User: The target is a DUF2691 family protein from Lachnospiraceae: MKGAVIYRGEKYFTFLKKIFDSIENVQKNYNWLITGYECYPQNIKYVERLSKEWCWITGKELTKMIETENFQWIWGVFSAFPESVTKDDALKYELPKADGNEKIWKNPISIQHPLSVMEIIAWDSSMTILISKFDEIVEKLLKSNPLIEDLEEYNKN
The starting minibinder is: KIRRGTYPPVAIELIAEEPDEDGYVTLYFRVYVKDDDGEIVPYERVVTVPENAVEEVIRIETSPRRR

Predicted starting complex, target first:
């Protein structure tokens, strides 16, 4: 399990388009639970889709949403699930959160949802975090920009 | 050195608003946190939202409310 944190080198943070491009759009291969989020899309379809405490969305639909409108996430936790995991299975567990969750900044790093294989965190419009059970996904992100830091190393300081 | 996740803000100020041509506004906040030594230190937080959400975002993000 590896993690990466993006916290410097740009004016704006917590937009997903650049993250998705950097990981070669592998997010399309998963289902997603979006929780603990604050965002302000203009497209009414997305306003409605993001009006609950949680949003269950396919990776292809999530990718299309961000391609259609690349809005900033002030907060959000994006939990990736294998296609075999249903929405009902995912909702049986405590909903992941970022705001007030100090465990994000502690080693060993972990994914909050027990059934999830990858977690993206939009933290206070200021940082983006990716944690994955698949090290190669994190390594793609780390290679895309030398200012992106290993999360466990970041947490040691 | 400050880890943003370890120190909840003690204060947040709106410093500037910068509208763009696409109907979005960039809001510049200065966030004050207490470091490990008890010193109050600032950092910048940059938020981009649609114009019709600006008032609500300013209210929420500068409110003393717990999140």
């Amino acid at each position: 399990m590896k993690g990466a944190v993006i916290y410097r080198g740009e004016k704006y943070f917590t937009f997903l388009k650049k993250i998705f491009d950097s990981i070669e759009n592998v997010q399309k291969n998963y289902n997603w639970l979006i929780t603990g989020y604050e965002c302000y899309p203009q497209n009414i379809k997305y306003v409605e889709r993001l009006s609950k405490e949680w949003c269950w969305i396919t990776g292809k639909e999530l990718t299309k949403m961000i391609e259609t409108e690349n809005f900033q996430w002030i907060w959000g936790v994006f939990s990736a699930f294998p296609e075999s995991v249903t929405k009902d299975d995912a909702l049986k567990y405590e909903l992941p959160k970022a705001d007030g969750n100090e465990k994000i900044w502690k080693n060993p790093i972990s994914i909050q949802h027990p059934l999830s294989v990858m977690e993206i965190i939009a933290w206070d419009s200021s940082m983006t975090i990716l944690i994955s059970k698949f090290d190669e996904i994190v390594e793609k992100l780390l290679k895309s920009n030398p200012l992106i830091e290993d999360l466990e190393e970041y947490n040691k300081n | 050195k400050i880890r943003r996740g370890t120190y909840p803000p003690v204060a947040i100020e709106l410093i500037a608003e910068e509208p763009d041509e696409d109907g979005y506004v960039t809001l510049y906040f200065r966030v004050y946190v207490k470091d490990d030594d008890g010193e109050i230190v600032p950092y910048e937080r940059v938020v981009t939202v649609p114009e019709n959400a600006v008032e609500e975002v300013i209210r929420i993000e500068t409110s003393p409310r717990r999140r």
Where do they meet?

Advisor: The binder's third strand pairs with the target backbone at Gln72, near target Tyr12, Ile74 and Asp124. Its helix covers target Tyr40, and its N-terminal loop reaches the target's C-terminus. All structures and binding effects here are predictions, not measurements.

User: Binder Glu44 has no steady contact, and Val49 rests on target Tyr40. Would Glu44Val with Val49Leu hurt binding?

Advisor: Yes, it's predicted to hurt, so the start remains the baseline. Leu49 still meets target Tyr40 and Val44 makes no lasting contact, leaving the loss unexplained.

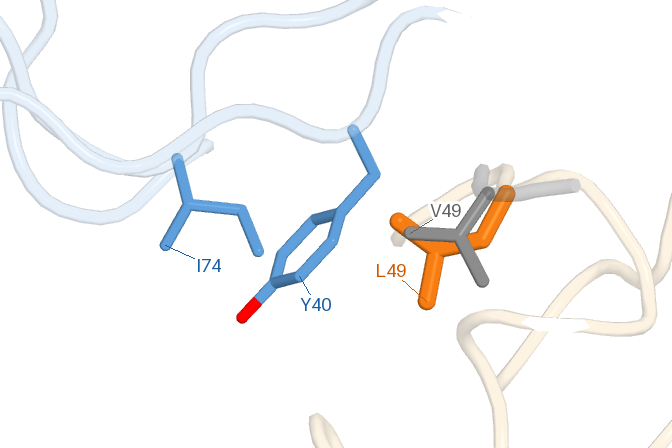
Val49Leu beside target Tyr40 and Ile74, with the old side chain gray, the new one orange and target residues blue. Only one of the repeated predictions is pictured each time, with dashes for its possible hydrogen bonds; the text follows the consensus of the predictions, so the two can differ.

User: Binder Arg3 hydrogen-bonds to the backbone of target Asn155 and Asn157, and Val47 touches target Ile74. How do Arg3Gln and Val47Tyr affect recognition?

Advisor: Predicted recognition suffers badly. Gln3 loses those bonds, Tyr47 spreads across target Ile74 and Ser125, and the binder shifts. The ring may be too bulky, though the mutations aren't tested separately.

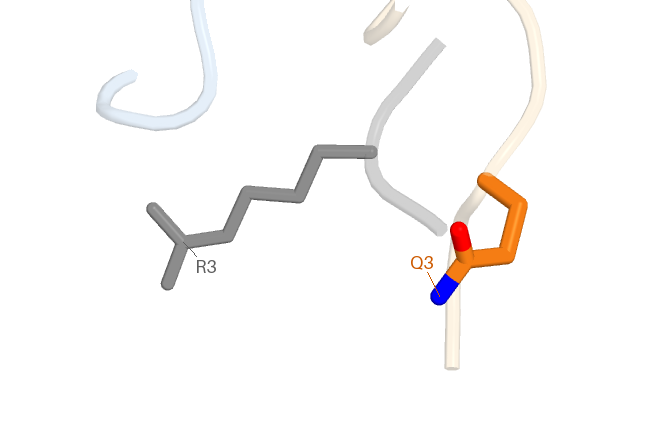
Arg3Gln, with the old binder laid onto the new pose.

User: Binder Thr48 makes a backbone hydrogen bond to target Gln72. Does Thr48Val improve binding?

Advisor: Yes, in the prediction, and this becomes the baseline. Val48 keeps the bond and nestles against target Tyr12 and Phe15. A methyl in place of the hydroxyl probably suits these aromatic rings.

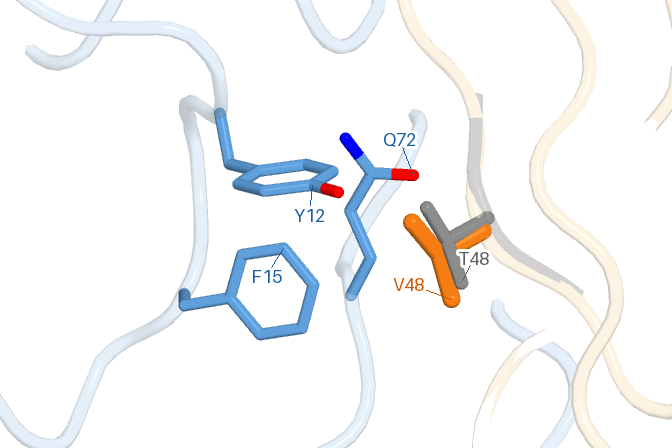
Thr48Val with target Tyr12, Phe15 and Gln72.

User: Binder Glu18 grazes target Lys11, and Glu56 grazes target Tyr40. Following Glu18Ile and Glu56Arg, how does the mutant compare?

Advisor: It should bind comparably, so the baseline stays. Arg56 lies against target Tyr40 and Ile18 has no steady partner, suggesting both positions are peripheral.

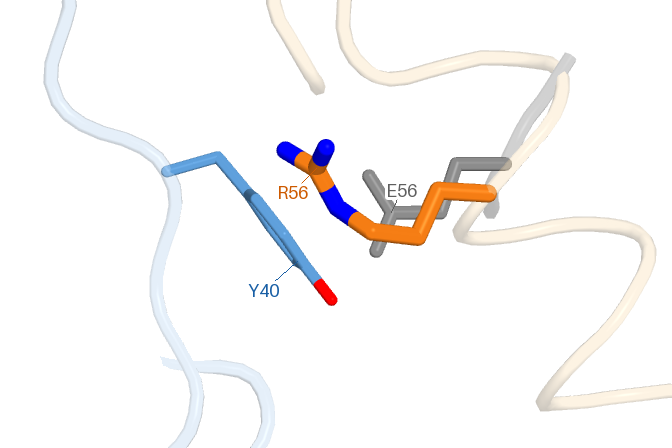
Glu56Arg beside target Tyr40.

User: Binder Arg45 forms a salt bridge with target Asp124. Is Arg45His a help, a hindrance or neither?

Advisor: A predicted hindrance. His45 hydrogen-bonds to target Ser125, Ser126 and the Asp124 backbone, but the salt bridge goes, as do binder contacts with target Tyr40, Gln42 and Asn157. Accommodating the rigid ring may unsettle the wider interface.

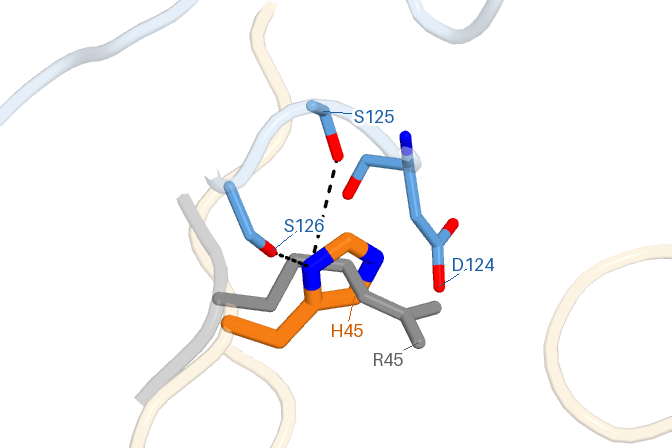
Arg45His with target Asp124, Ser125 and Ser126.

User: Binder Glu18 brushes target Lys11, Asp22's backbone bonds to target Gln42, and Tyr24 contacts target Gln42 and Glu69. Would Glu18Lys, Asp22Ser and Tyr24His be a gain or a loss?

Advisor: Neither is predicted, and the baseline stands. Lys18 and Ser22 make no steady contact, His24 only skims target Gln42, and binder Tyr28 releases target Lys11. These polar contacts appear dispensable.

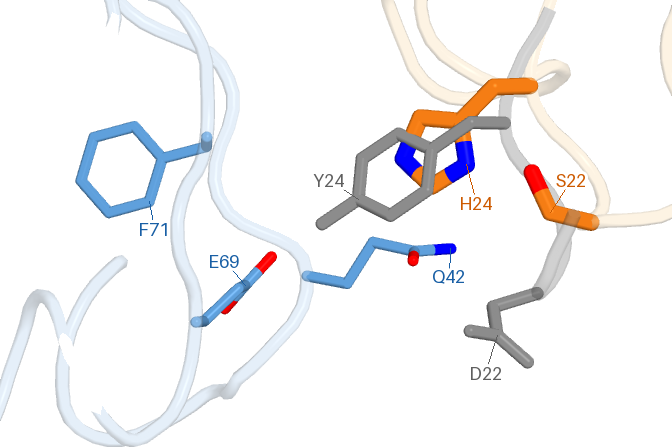
Tyr24His and Asp22Ser near target Gln42, Glu69 and Phe71.

User: Binder Lys1 leans on target Asn157. Would Lys1Leu hurt?

Advisor: No, likely no real effect, so it isn't kept. Leu1 finds no stable partner, but a contact between two chain ends is probably worth little.

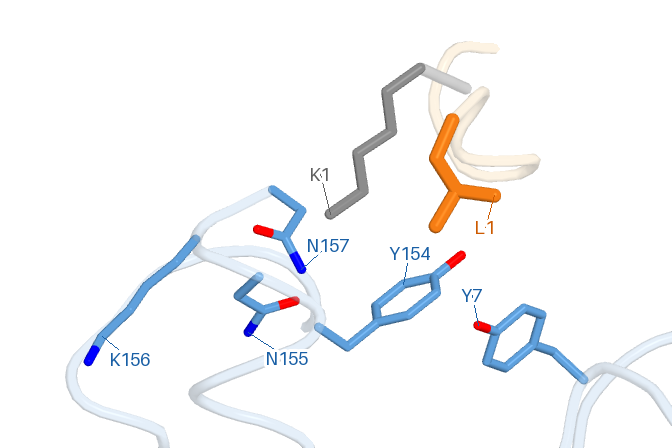
Lys1Leu near target Tyr7 and Tyr154 through Asn157.

User: Binder Thr6 grazes target Trp105, Glu44 has no steady partner, and Val47 sits on target Ile74. What do Thr6Lys, Glu44Leu and Val47Thr do to recognition?

Advisor: Predicted recognition improves, and all three enter the baseline. Thr47 still touches target Ile74 and adds a hydrogen bond to target Ser125, while Lys6 and Leu44 make little or no contact. Threonine offers a hydroxyl within valine's shape, a plausible explanation, though its share isn't isolated.

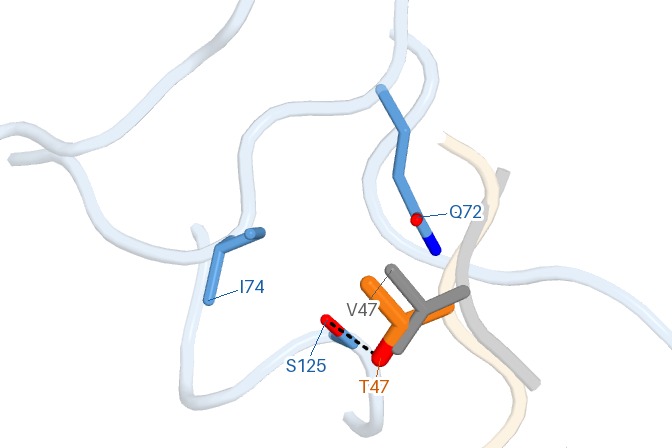
Val47Thr with target Gln72, Ile74 and Ser125.

User: Binder Arg3 holds the target's C-terminus, Tyr28 hydrogen-bonds to target Lys11, and Glu61 sits near target Glu38 and Asp124, both acidic. Do Arg3Met, Tyr28His and Glu61Asp improve binding?

Advisor: No, predicted binding is far worse. The mutant has no reliable docked position, so there are no new contacts to read and no single culprit.

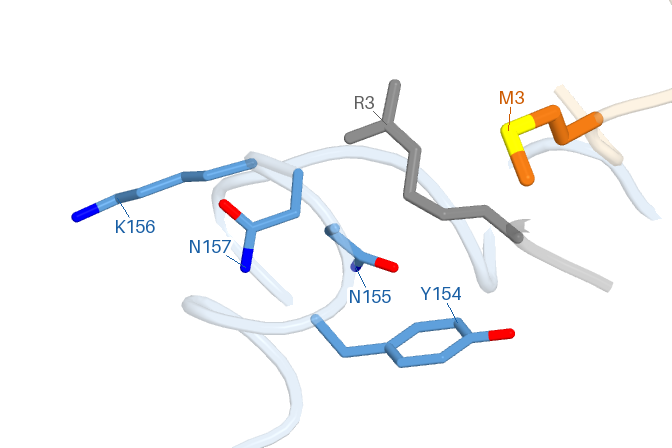
Arg3Met laid onto the earlier pose, near target Tyr154 through Asn157.

User: Binder Arg4 touches target Tyr7 and Met127, with hydrogen bonds to target Tyr7 and Tyr154. How does Arg4Ala compare with the baseline?

Advisor: It is expected to bind comparably and isn't adopted. Ala4 retains only the contact with target Met127, so the long, charged side chain seems unnecessary.

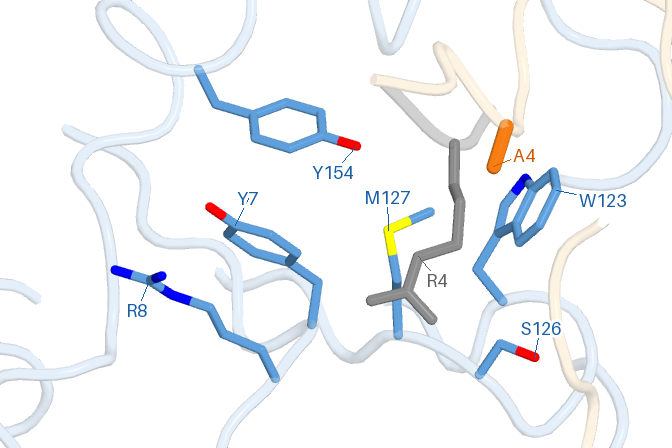
Arg4Ala near target Tyr7, Met127 and Tyr154.

User: Binder Arg4 keeps those contacts, and Arg45 lies against target Asp124 and Ser125, bridging to the aspartate. What's your verdict on Arg4Met with Arg45Glu?

Advisor: A major hindrance in the prediction, with no dependable binding arrangement. Since position 4 tolerates alanine, I suspect repulsion between Glu45 and target Asp124, but Met4 could contribute.

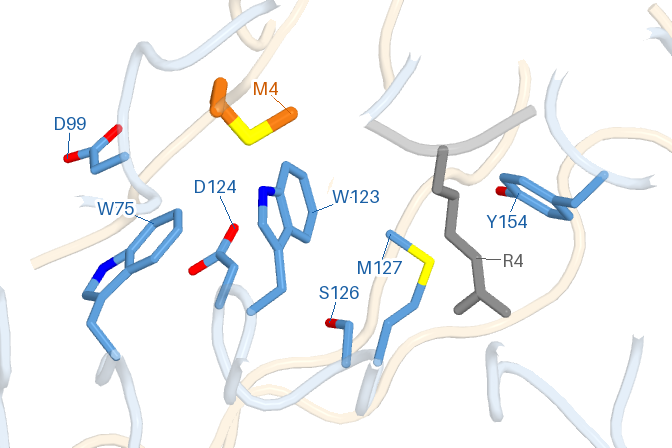
Arg4Met laid onto the earlier pose, near target Trp123, Asp124 and Met127.

User: Binder Ile12 has no steady contact, while Val48 touches target Tyr12 and Phe15 and pairs with target Gln72. Are Ile12Val and Val48Pro a gain or a loss?

Advisor: A large predicted loss. Val12 stays off the interface. Pro48 still meets both rings but loses the backbone bond, and binder Thr47 lets go of target Ser125. Proline lacks an amide hydrogen, so it probably disrupts the strand pairing.

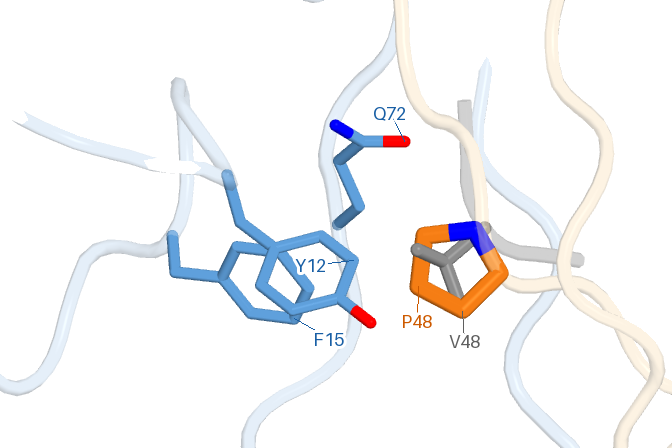
Val48Pro with target Tyr12, Phe15 and Gln72.

User: Binder Arg3 grips the target's C-terminus, and Arg4 reaches target Tyr7, Met127 and Tyr154. Would Arg3Gln with Arg4Val hurt?

Advisor: Yes, it's predicted to hurt severely, and no convincing complex emerges. Losing both arginines might loosen the loop, or the replacements may fit poorly; the contacts can't say.

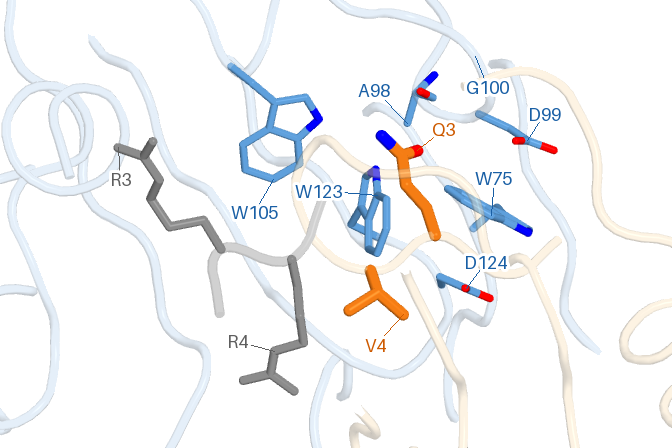
Arg4Val and Arg3Gln laid onto the earlier pose, near target Asp99, Trp105 and Trp123.

User: Binder Pro50 rests on target Tyr40 and Gln42, Glu56 skims that tyrosine, and Arg67 has no steady partner. How do Pro50Leu, Glu56Tyr and Arg67Ser affect recognition?

Advisor: Predicted recognition suffers greatly, leaving the placement uncertain. Proline's compact ring may fit target Tyr40 and shape the turn into the binder's helix, but the other mutations could matter too.

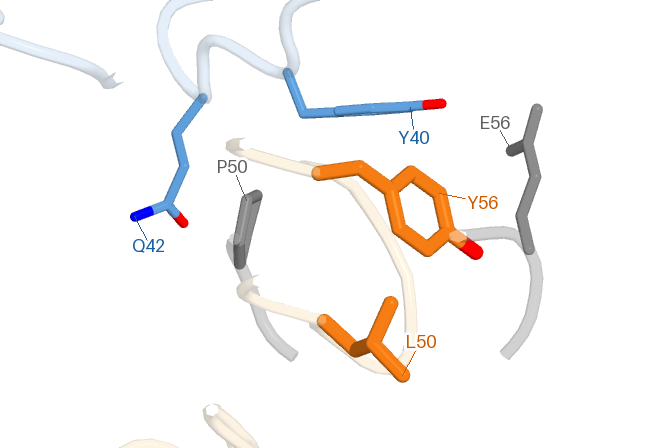
Pro50Leu and Glu56Tyr laid onto the earlier pose, beside target Tyr40 and Gln42.

User: Binder Arg3 contacts target Tyr154, Asn155 and Asn157, while Val46 touches target Tyr12 and pairs with target Gln72. Do Arg3Asn and Val46Ser improve binding?

Advisor: No, they're predicted to be roughly neutral, so the baseline holds. Asn3 touches target Tyr154 and hydrogen-bonds to target Asn155. Ser46 preserves both of valine's contacts, suggesting its backbone matters more than its side chain.

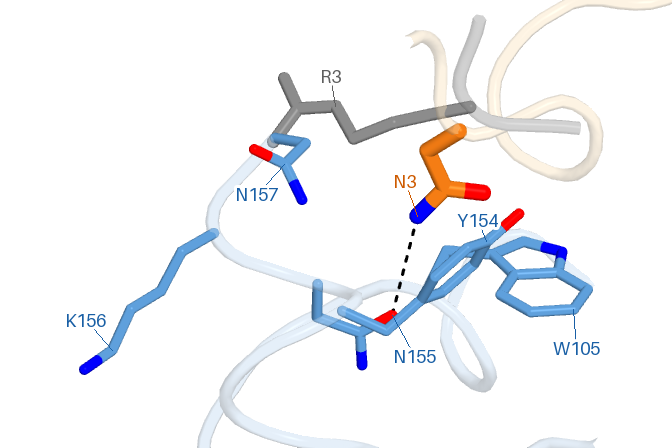
Arg3Asn near target Trp105 and Tyr154 through Asn157.

User: With binder Arg3 still against the target's C-terminus, how does Arg3Phe alone compare?

Advisor: It should bind comparably and isn't retained. Phe3 makes no lasting contact, so losing Arg3's bonds is unlikely by itself to explain the earlier large drops.

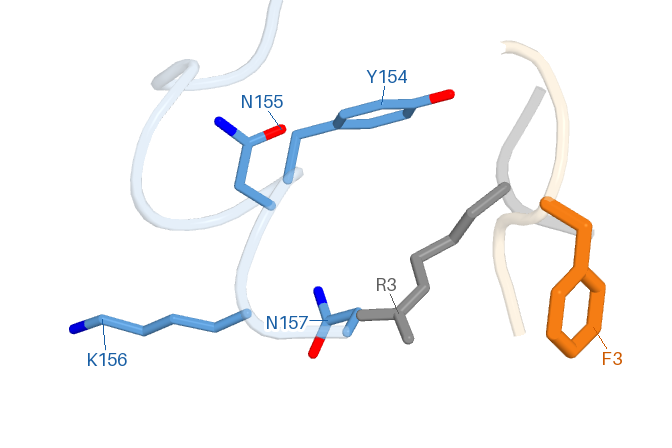
Arg3Phe near target Tyr154 through Asn157.

User: Binder Arg45 bridges to target Asp124, and Ile60 only brushes target Glu38 and Tyr40. Are Arg45Gln and Ile60Lys a help or a hindrance?

Advisor: A predicted help, and both join the baseline. Gln45 stays against target Asp124 and Ser125 without the salt bridge, while Lys60 forms one with target Glu38. That new pairing may compensate, and flexible glutamine may fit where histidine struggles, but neither mutation is isolated.

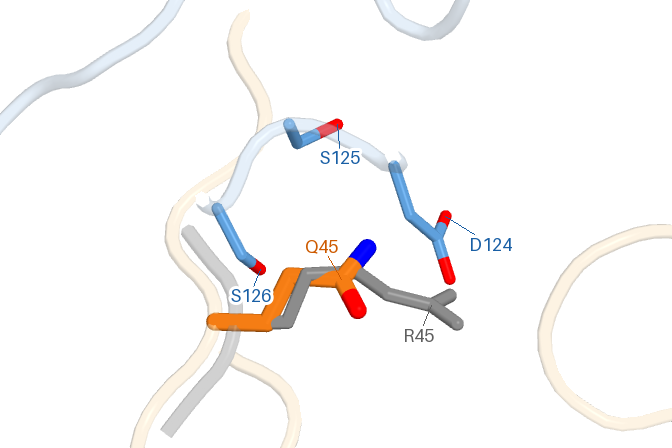
Arg45Gln with target Asp124, Ser125 and Ser126.

User: Which design is best overall?

Advisor: That mutant, predicted to bind far better than the start. It carries Thr6Lys, Glu44Leu, Arg45Gln, Val47Thr, Thr48Val and Ile60Lys: KIRRGKYPPVAIELIAEEPDEDGYVTLYFRVYVKDDDGEIVPYLQVTVVPENAVEEVIRKETSPRRR

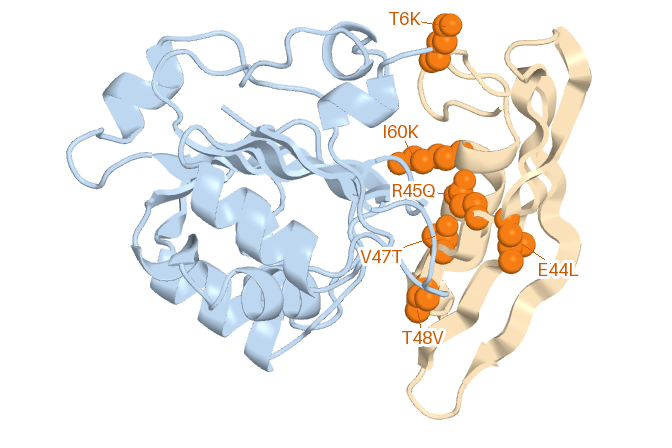
The final complex, with the target pale blue, the binder pale orange and the changed side chains as orange spheres.

User: What does this target want from a binder?

Advisor: The predictions favor a strand whose positions 46 and 48 pair with the backbone of target Gln72. The clearest preference is valine at 48, a small hydrophobic side chain against target Tyr12 and Phe15. Combined mutations also support threonine at 47 for target Ile74 and Ser125, glutamine at 45 beside target Asp124, and lysine at 60 opposite target Glu38. Binder Pro50, Ala53 and Val57 supply compact, nonpolar cover for target Tyr40, while positions 1, 3 and 4 each tolerate some substitution.

The predictions disfavor histidine at 45 and, with less certain attribution, glutamate at 45, tyrosine at 47, proline at 48, and replacing Pro50 or both Arg3 and Arg4.